# Substitutions in a minibinder against an AraC family regulator

The target is an AraC family transcriptional regulator from Listeriaceae, possibly a single domain of it.

Target sequence: PKKEAATSSKTSGEHKEIKQAIRYIKKNIHRSITLEEVANHVYLSPFYLSKLFKNELNINFINYVNEQKMLYAKEQLEKSDWAVHTIAKNLGFSRASYFCKVFKKEFKMTPKEYRDSLK

Starting minibinder: SVLKEFLKFKKTGDQLKKMHKKLKKKLKKAKSKKEKKEVKQEIRDVRNYLENLAGNAESYFHQNGLENHPFYKFLKKEFSKLFAAIKKALAMN

Predicted starting complex, target first:
Amino acid sequence: PKKEAATSSKTSGEHKEIKQAIRYIKKNIHRSITLEEVANHVYLSPFYLSKLFKNELNINFINYVNEQKMLYAKEQLEKSDWAVHTIAKNLGFSRASYFCKVFKKEFKMTPKEYRDSLK
Amino acid sequence: SVLKEFLKFKKTGDQLKKMHKKLKKKLKKAKSKKEKKEVKQEIRDVRNYLENLAGNAESYFHQNGLENHPFYKFLKKEFSKLFAAIKKALAMN
Repeated sequence: PKKEAATSSKTSGEHKEIKQAIRYIKKNIHRSITLEEVANHVYLSPFYLSKLFKNELNINFINYVNEQKMLYAKEQLEKSDWAVHTIAKNLGFSRASYFCKVFKKEFKMTPKEYRDSLK
Repeated sequence: SVLKEFLKFKKTGDQLKKMHKKLKKKLKKAKSKKEKKEVKQEIRDVRNYLENLAGNAESYFHQNGLENHPFYKFLKKEFSKLFAAIKKALAMN
């Protein structure tokens, strides 16, 4: 049996707004990003935007932002000699220890362990 | 400035608690399976926002070296209570 698209009930405006939010997050990945500021950018309430992220991407807003930051961090660990604390700072983490905690949660190893595994 | 941030987290948490309380009453008054399903979805939307709030609080307190601060311990306890209340409501019927 064929499965029908689960998204047929959503408006085109919701797809536009989620795409705009994703672009905004990517453009501003280098700093702290709040749900409120992204919601303002796409002209939605913070509550509605959080709902939209869960419905469209099956992930809550803060986890999505952290996931995107950790993918950027992983790339920088592969491609650069930047110190872990520099990478953390460039992603809006004021403390490298917290950056490492988030990275380990995402990839099951520390940034140092990850970089060492590439050698 | 720690007090200011704490009060912002607490205020938002209190607002979510009020929203859930209203939705819980709405769920108890719901007469059809369709209505109950719709109200449960609203409750899940509150849970999702609470997850974002809890994540933001975690980030703030850890990034400032305040992970053991009494304000953060209070917030974790209050958020945990609300998460538990939501879980119980969603498990009804």

All structures and binding changes described here are computed predictions, not experimental observations.

1. Against the target, the Tyr49Trp design is predicted to perform far worse than the starting design. Tyr49, on the binder's second helix, rests against the target's Leu35, Pro46 and Phe47. With tryptophan there, the complex cannot be modelled reliably. The larger indole may not fit the space that the tyrosine ring occupies.

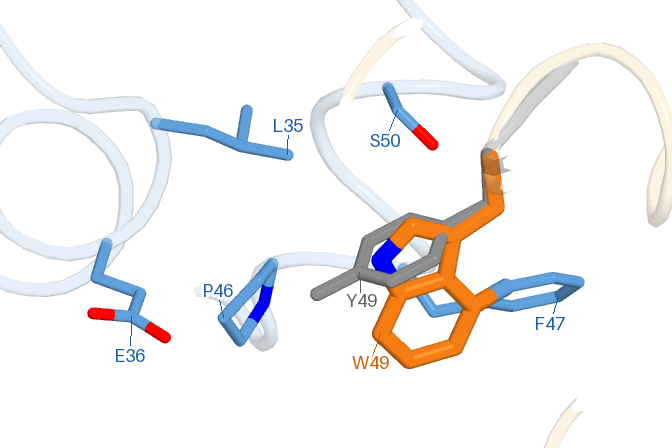
Tyr49Trp beside the target's Leu35, Pro46, Phe47 and Ser50, with the old side chain gray, the new one orange and target residues blue. Each close-up shows one of several predicted models, with close polar atoms joined by dashes; the text goes by what most predictions agree on, which may be fewer bonds.

2. Gln63Gly appears very detrimental to predicted binding. Gln63, also on the second helix, lies against the target's Phe93 and Tyr98 and hydrogen bonds to Ser94 in a target loop. The glycine design has no dependable binding position. Removing the side chain probably costs both packing and polar anchoring, and glycine may also loosen the helix.

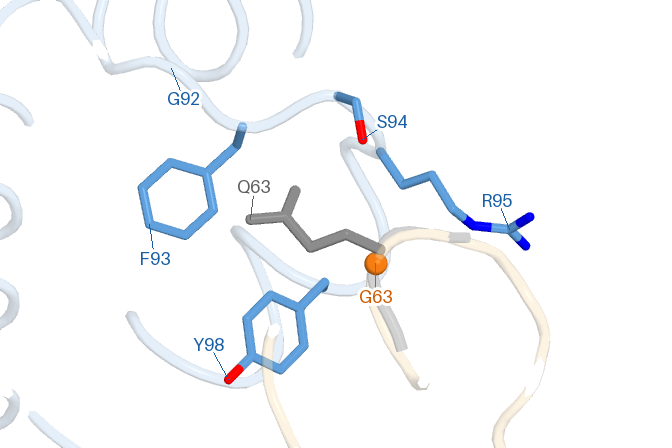
Gln63Gly laid onto the earlier design's pose, with the target's Gly92, Phe93, Ser94, Arg95 and Tyr98.

3. For the Met19Val design, predicted affinity rises relative to the start. Met19 reaches from the binder's first helix to the target's Phe47, whereas the shorter valine makes no lasting contact with the target. The contacts do not explain the gain. Val19 is carried forward.

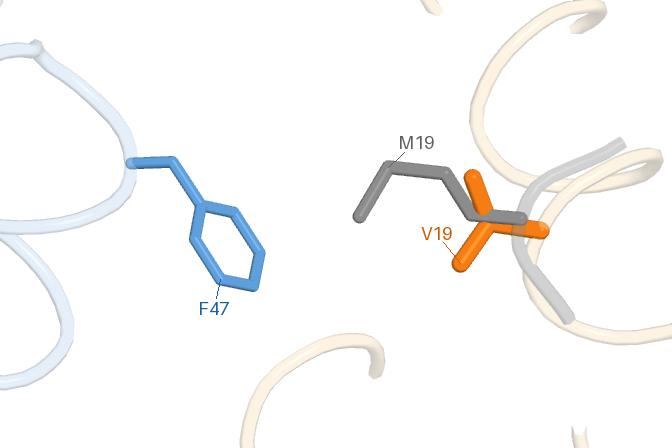
Met19Val and the target's Phe47.

4. What Glu67Arg does in the model is sharply reduce binding relative to the best design so far. Glu67 sits in a binder loop and only grazes the target's Arg95, yet the arginine design yields no reliable complex. A plausible reason is that a favorable pairing of opposite charges becomes a repulsion.

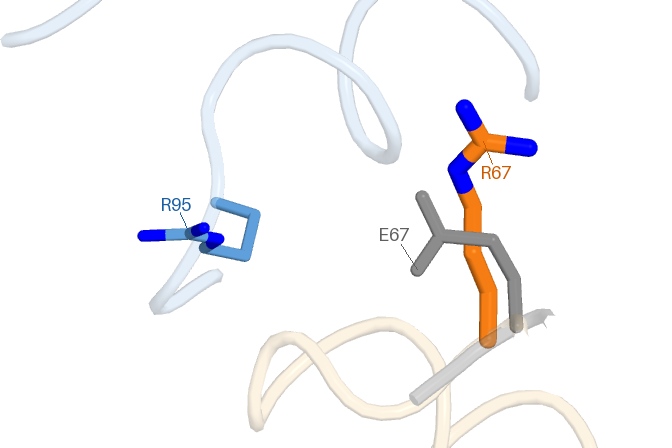
Glu67Arg and the target's Arg95.

5. The predicted consequence of Asn52Asp for complex formation is a gain. Asn52, on the second helix, contacts the target's Phe61 and hydrogen bonds to the backbone of Phe61 and Ile62. Aspartate keeps all this, adds a hydrogen bond to the target's Ser50 and settles against Asn60. The binder's Asn48 also picks up a bond to the Ser50 side chain. A carboxylate is a strong acceptor, which likely suits this cluster of backbone amides and a hydroxyl. Asp52 joins Val19 in the best design so far.

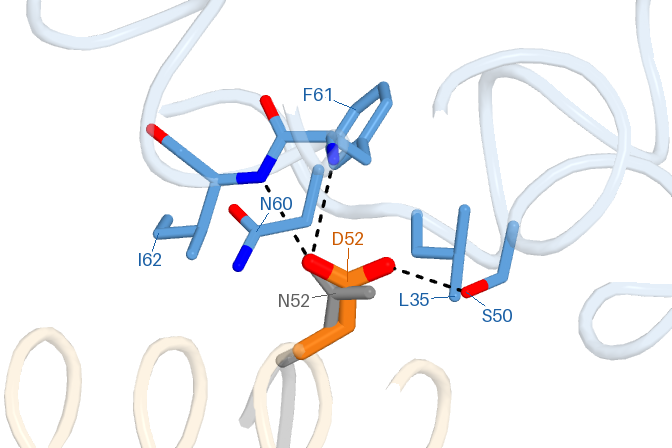
Asn52Asp among the target's Leu35, Ser50, Asn60, Phe61 and Ile62.

6. The Glu58Val design is predicted to perform worse than the best design so far. Glu58, further along the second helix, lies against the target's Tyr98 and forms a salt bridge with Lys101. Valine has no charge to offer the lysine and hardly reaches the ring, so the position seems to need length, negative charge or both.

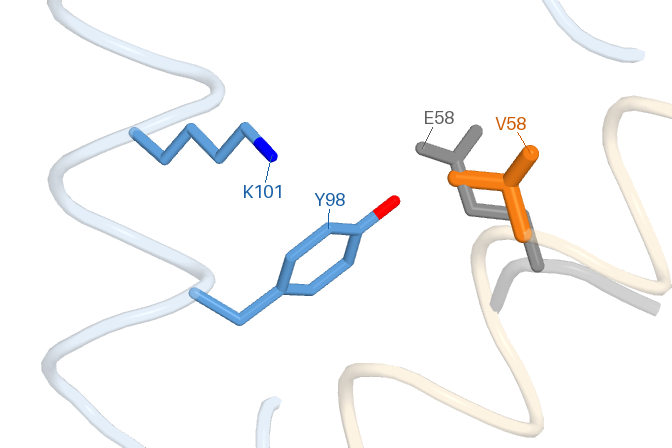
Glu58Val with the target's Tyr98 and Lys101.

7. Asn56Val appears inconsequential for predicted binding. Asn56, on the second helix, only brushes the target's Leu35, Glu36 and Ile62, and valine keeps just the faint contact with Ile62. Neither short side chain seems to contribute much, and the substitution is not kept.

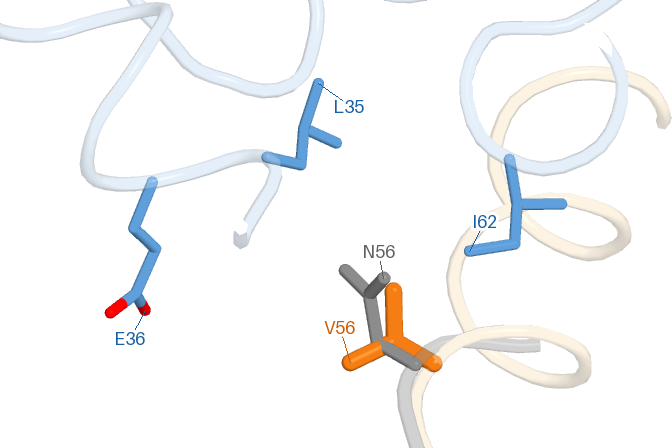
Asn56Val near the target's Leu35, Glu36 and Ile62.

8. For the Asn48His design, predicted affinity falls relative to the best design so far. Asn48, on the second helix, hydrogen bonds to both the backbone and the side chain of the target's Ser50 and leans on Lys54. Histidine keeps only the Lys54 contact, and the binder's Asp52 slips off the target's Asn60. The ring can form hydrogen bonds, but probably cannot place them where the amide does.

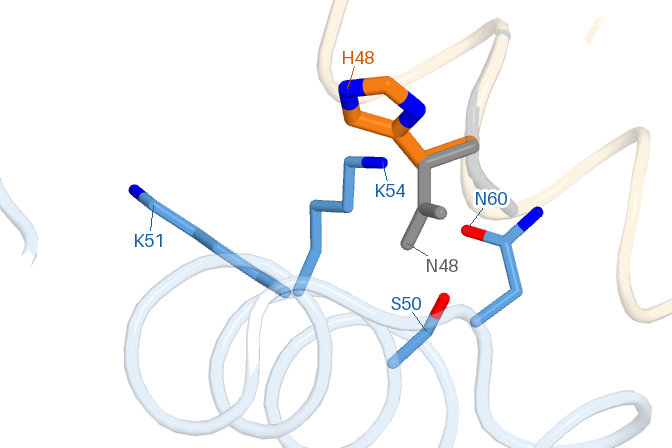
Asn48His with the target's Ser50, Lys51, Lys54 and Asn60.

9. Asn48Asp, in the model, reduces binding. Aspartate is nearly the same shape as asparagine and still meets the target's Lys54, but the bonds to Ser50 are gone. This suggests that the amide's ability to donate a hydrogen bond matters, and that a negative charge beside the lysine is no replacement. Asn48 stays.

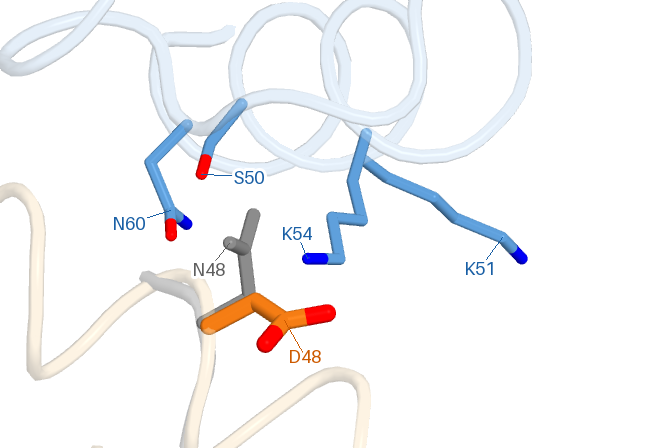
Asn48Asp with the target's Ser50, Lys51, Lys54 and Asn60.

10. For Glu51Pro, the predicted consequence is no real difference from the best design so far. Glu51, on the second helix, hydrogen bonds to the target's Asn60, while proline simply rests against it. The binder's Asn48 trades its Ser50 bonds for one from its own backbone to Asn60, and Tyr49 loses touch with the target's Leu35. The new contacts may offset the losses, though such tolerance is surprising for a proline within a helix. Glu51 is retained.

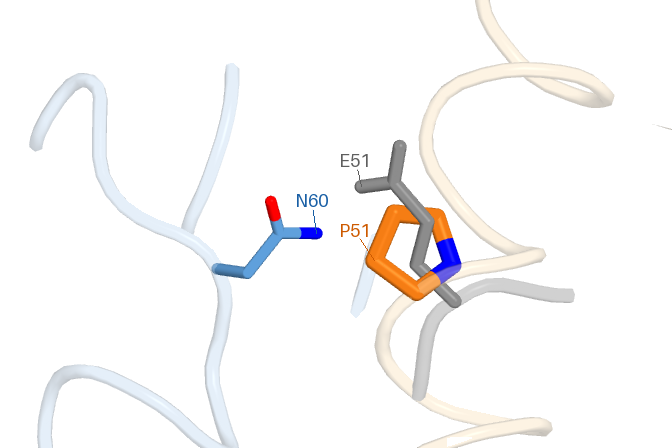
Glu51Pro and the target's Asn60.

11. The Glu51Met design is predicted to perform on a par with the best design so far. Methionine also replaces the hydrogen bond to the target's Asn60 with plain packing, and the binder's Asp52 loses its contact with that residue. Taken with the proline result, this suggests that the Glu51 hydrogen bond is dispensable. Methionine is not adopted.

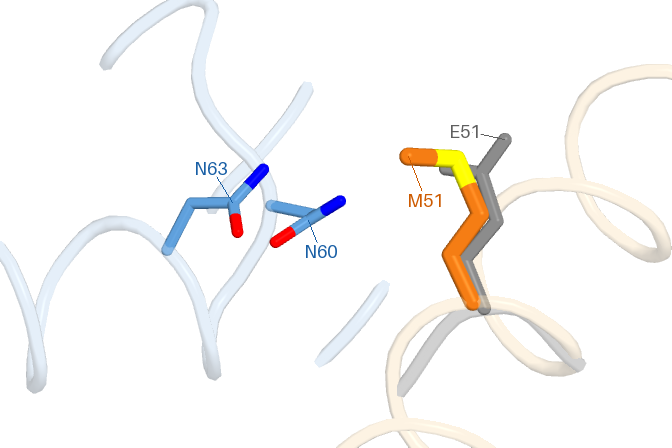
Glu51Met with the target's Asn60 and Asn63.

12. Asp52Glu appears to matter little for predicted binding. Glutamate keeps the bonds to the target's Ser50 and to the Phe61 and Ile62 backbone, still contacts Asn60 and Phe61, and also presses against Ser50. Elsewhere, the binder's Gln63 loses a bond to the backbone of the target's Gly92. The site seems to accept a carboxylate at either length, and Asp52 remains.

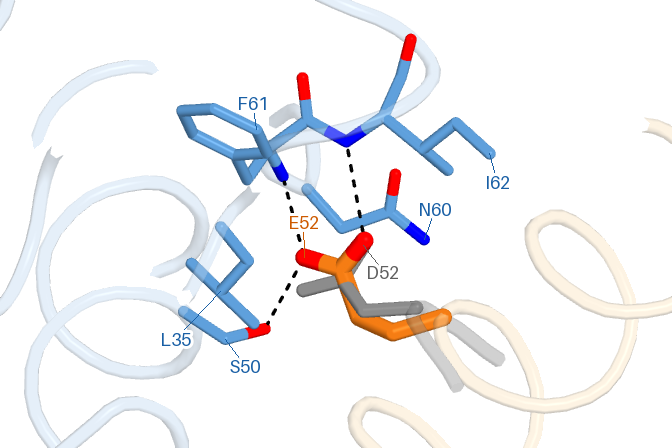
Asp52Glu among the target's Leu35, Ser50, Asn60, Phe61 and Ile62.

13. For the Val46Ala design, predicted affinity stays level. In the best design so far, Val46 on the second helix only skims the target's Phe47, and alanine does the same. There is apparently little packing to lose, and the substitution is not carried forward.

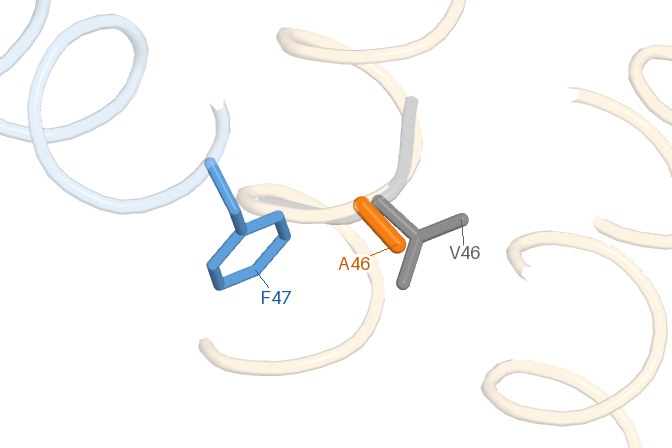
Val46Ala and the target's Phe47.

14. What Gln63Tyr does is lower the predicted binding. Glutamine here hydrogen bonds to the backbone of the target's Gly92 and Ser94 and lies against Phe93 and Tyr98. Tyrosine contacts Gly92 and Phe93 and keeps the bond from its own backbone to Ser94, but loses the side-chain bonds and the Tyr98 contact. The binder's Asp52 moves off the target's Asn60, and both Asp52 and Asn56 gain contacts around Leu35, without making up the loss. As with glycine, the missing amide is a likely cause, and Gln63 stays.

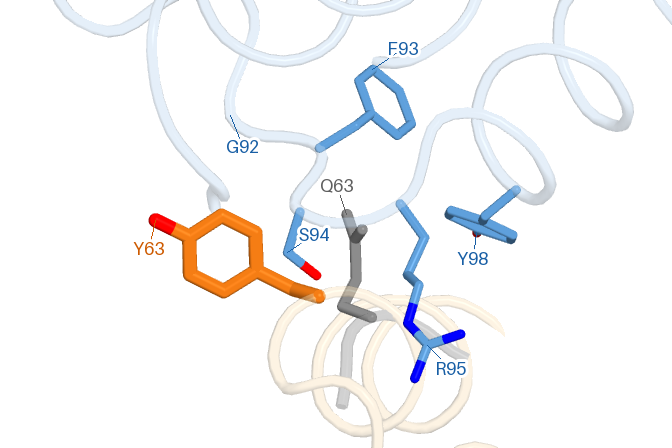
Gln63Tyr with the target's Gly92, Phe93, Ser94, Arg95 and Tyr98.

15. The predicted consequence of Tyr49Leu is a large loss against the best design so far. Tyrosine spans the target's Leu35, Pro46, Phe47 and Ser50, but leucine reaches only Phe47 and Ser50. The binder's Asp52 also loses contact with the target's Asn60. With both a smaller and a larger hydrophobic residue faring so poorly, the patch appears selective for tyrosine's size and shape.

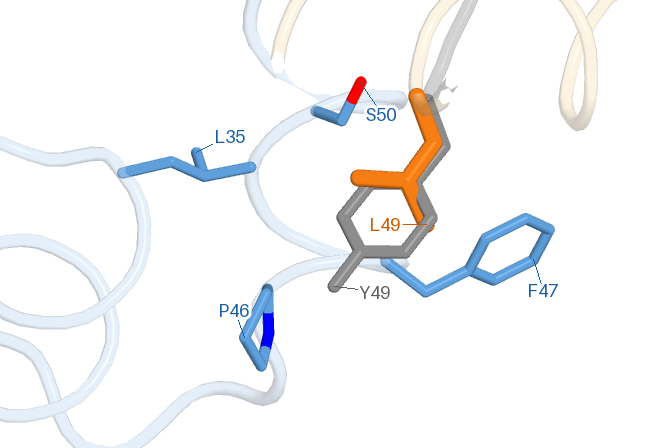
Tyr49Leu against the target's Leu35, Pro46, Phe47 and Ser50.

16. The Asn48Leu design is predicted to perform far worse than the best design so far. Leucine keeps the contact with the target's Lys54 but cannot hydrogen bond to Ser50. The binder's Asp52 shifts from the target's Asn60 toward Leu35, and Gln63 loses its bond to Gly92. Every replacement tried for Asn48 gives up the Ser50 bonds, and leucine may do worst because it puts a wholly nonpolar group at a polar site.

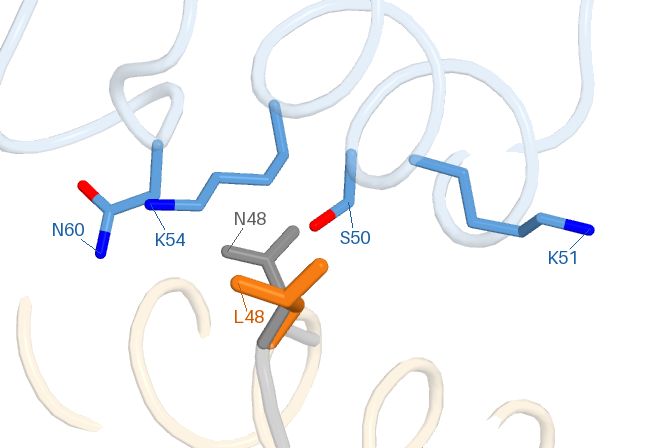
Asn48Leu with the target's Ser50, Lys51, Lys54 and Asn60.

17. Glu67Leu appears detrimental to predicted binding. The light contact between this binder loop position and the target's Arg95 disappears, while the binder's Gln63 exchanges its bond to Gly92 for one from its own backbone to Arg95. Removing the negative charge costs less than reversing it did, which fits an electrostatic role for Glu67. The glutamate stays.

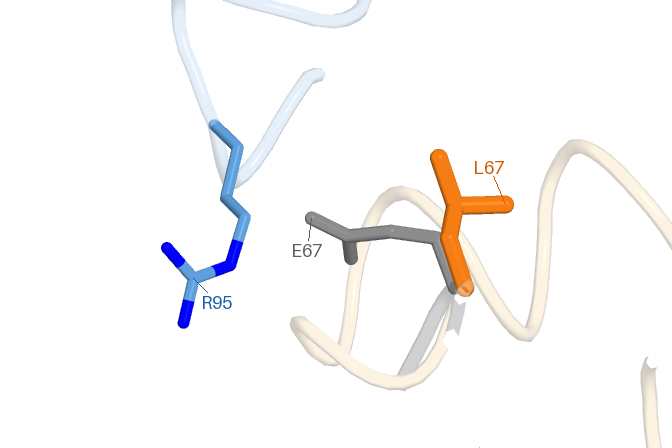
Glu67Leu and the target's Arg95.

18. For the Asn56Glu design, predicted affinity rises relative to the best design so far. Where asparagine made only glancing contacts, the longer glutamate lies against the target's Thr34 and Leu35 and hydrogen bonds to the Leu35 backbone. Lys8, on the binder's first helix, also gains a salt bridge with the target's Glu36, while Gln63 loses its bond to Gly92. Glutamate probably helps by bringing an acceptor within reach of an exposed backbone amide, which valine could not do, and the new salt bridge may contribute. Glu56 is kept.

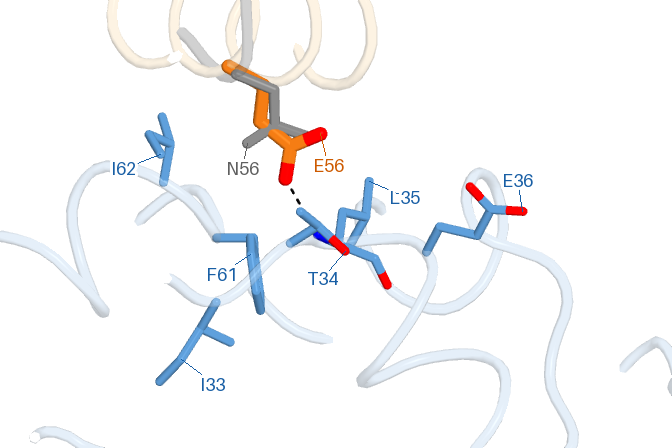
Asn56Glu with the target's Ile33, Thr34, Leu35, Glu36, Phe61 and Ile62.

The best design overall carries Met19Val, Asn52Asp and Asn56Glu. It is predicted to bind far better than the start, and its interface is modelled with confidence.

Final sequence: SVLKEFLKFKKTGDQLKKVHKKLKKKLKKAKSKKEKKEVKQEIRDVRNYLEDLAGEAESYFHQNGLENHPFYKFLKKEFSKLFAAIKKALAMN

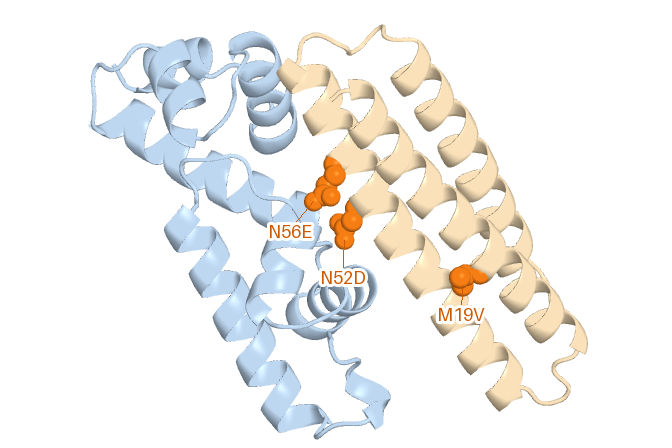
The whole final complex, with the target pale blue, the binder pale orange and the side chains that differ from the start as orange spheres.

The predictions favor a binder whose second helix carries most of the interface. They favor tyrosine at binder position 49, covering the target's Leu35, Pro46, Phe47 and Ser50, with side-chain amides on either side: Asn48 for the target's Ser50 and Gln63 for the loop around Ser94. Carboxylates do well facing the target's backbone, with aspartate or glutamate at 52 for Phe61 and Ile62, and glutamate at 56 for Leu35. Glutamate is also preferred near the target's basic residues, at 58 beside Lys101 and at 67 near Arg95.

Binder positions 46 and 51 tolerate the substitutions tried, and valine is favored over methionine at 19 despite making no lasting contact. The predictions argue against a larger or smaller side chain at 49, replacing the amide at 48 or 63, and exchanging the acids at 58 or 67 for hydrophobic residues. A positive charge facing the target's Arg95 is especially disfavored.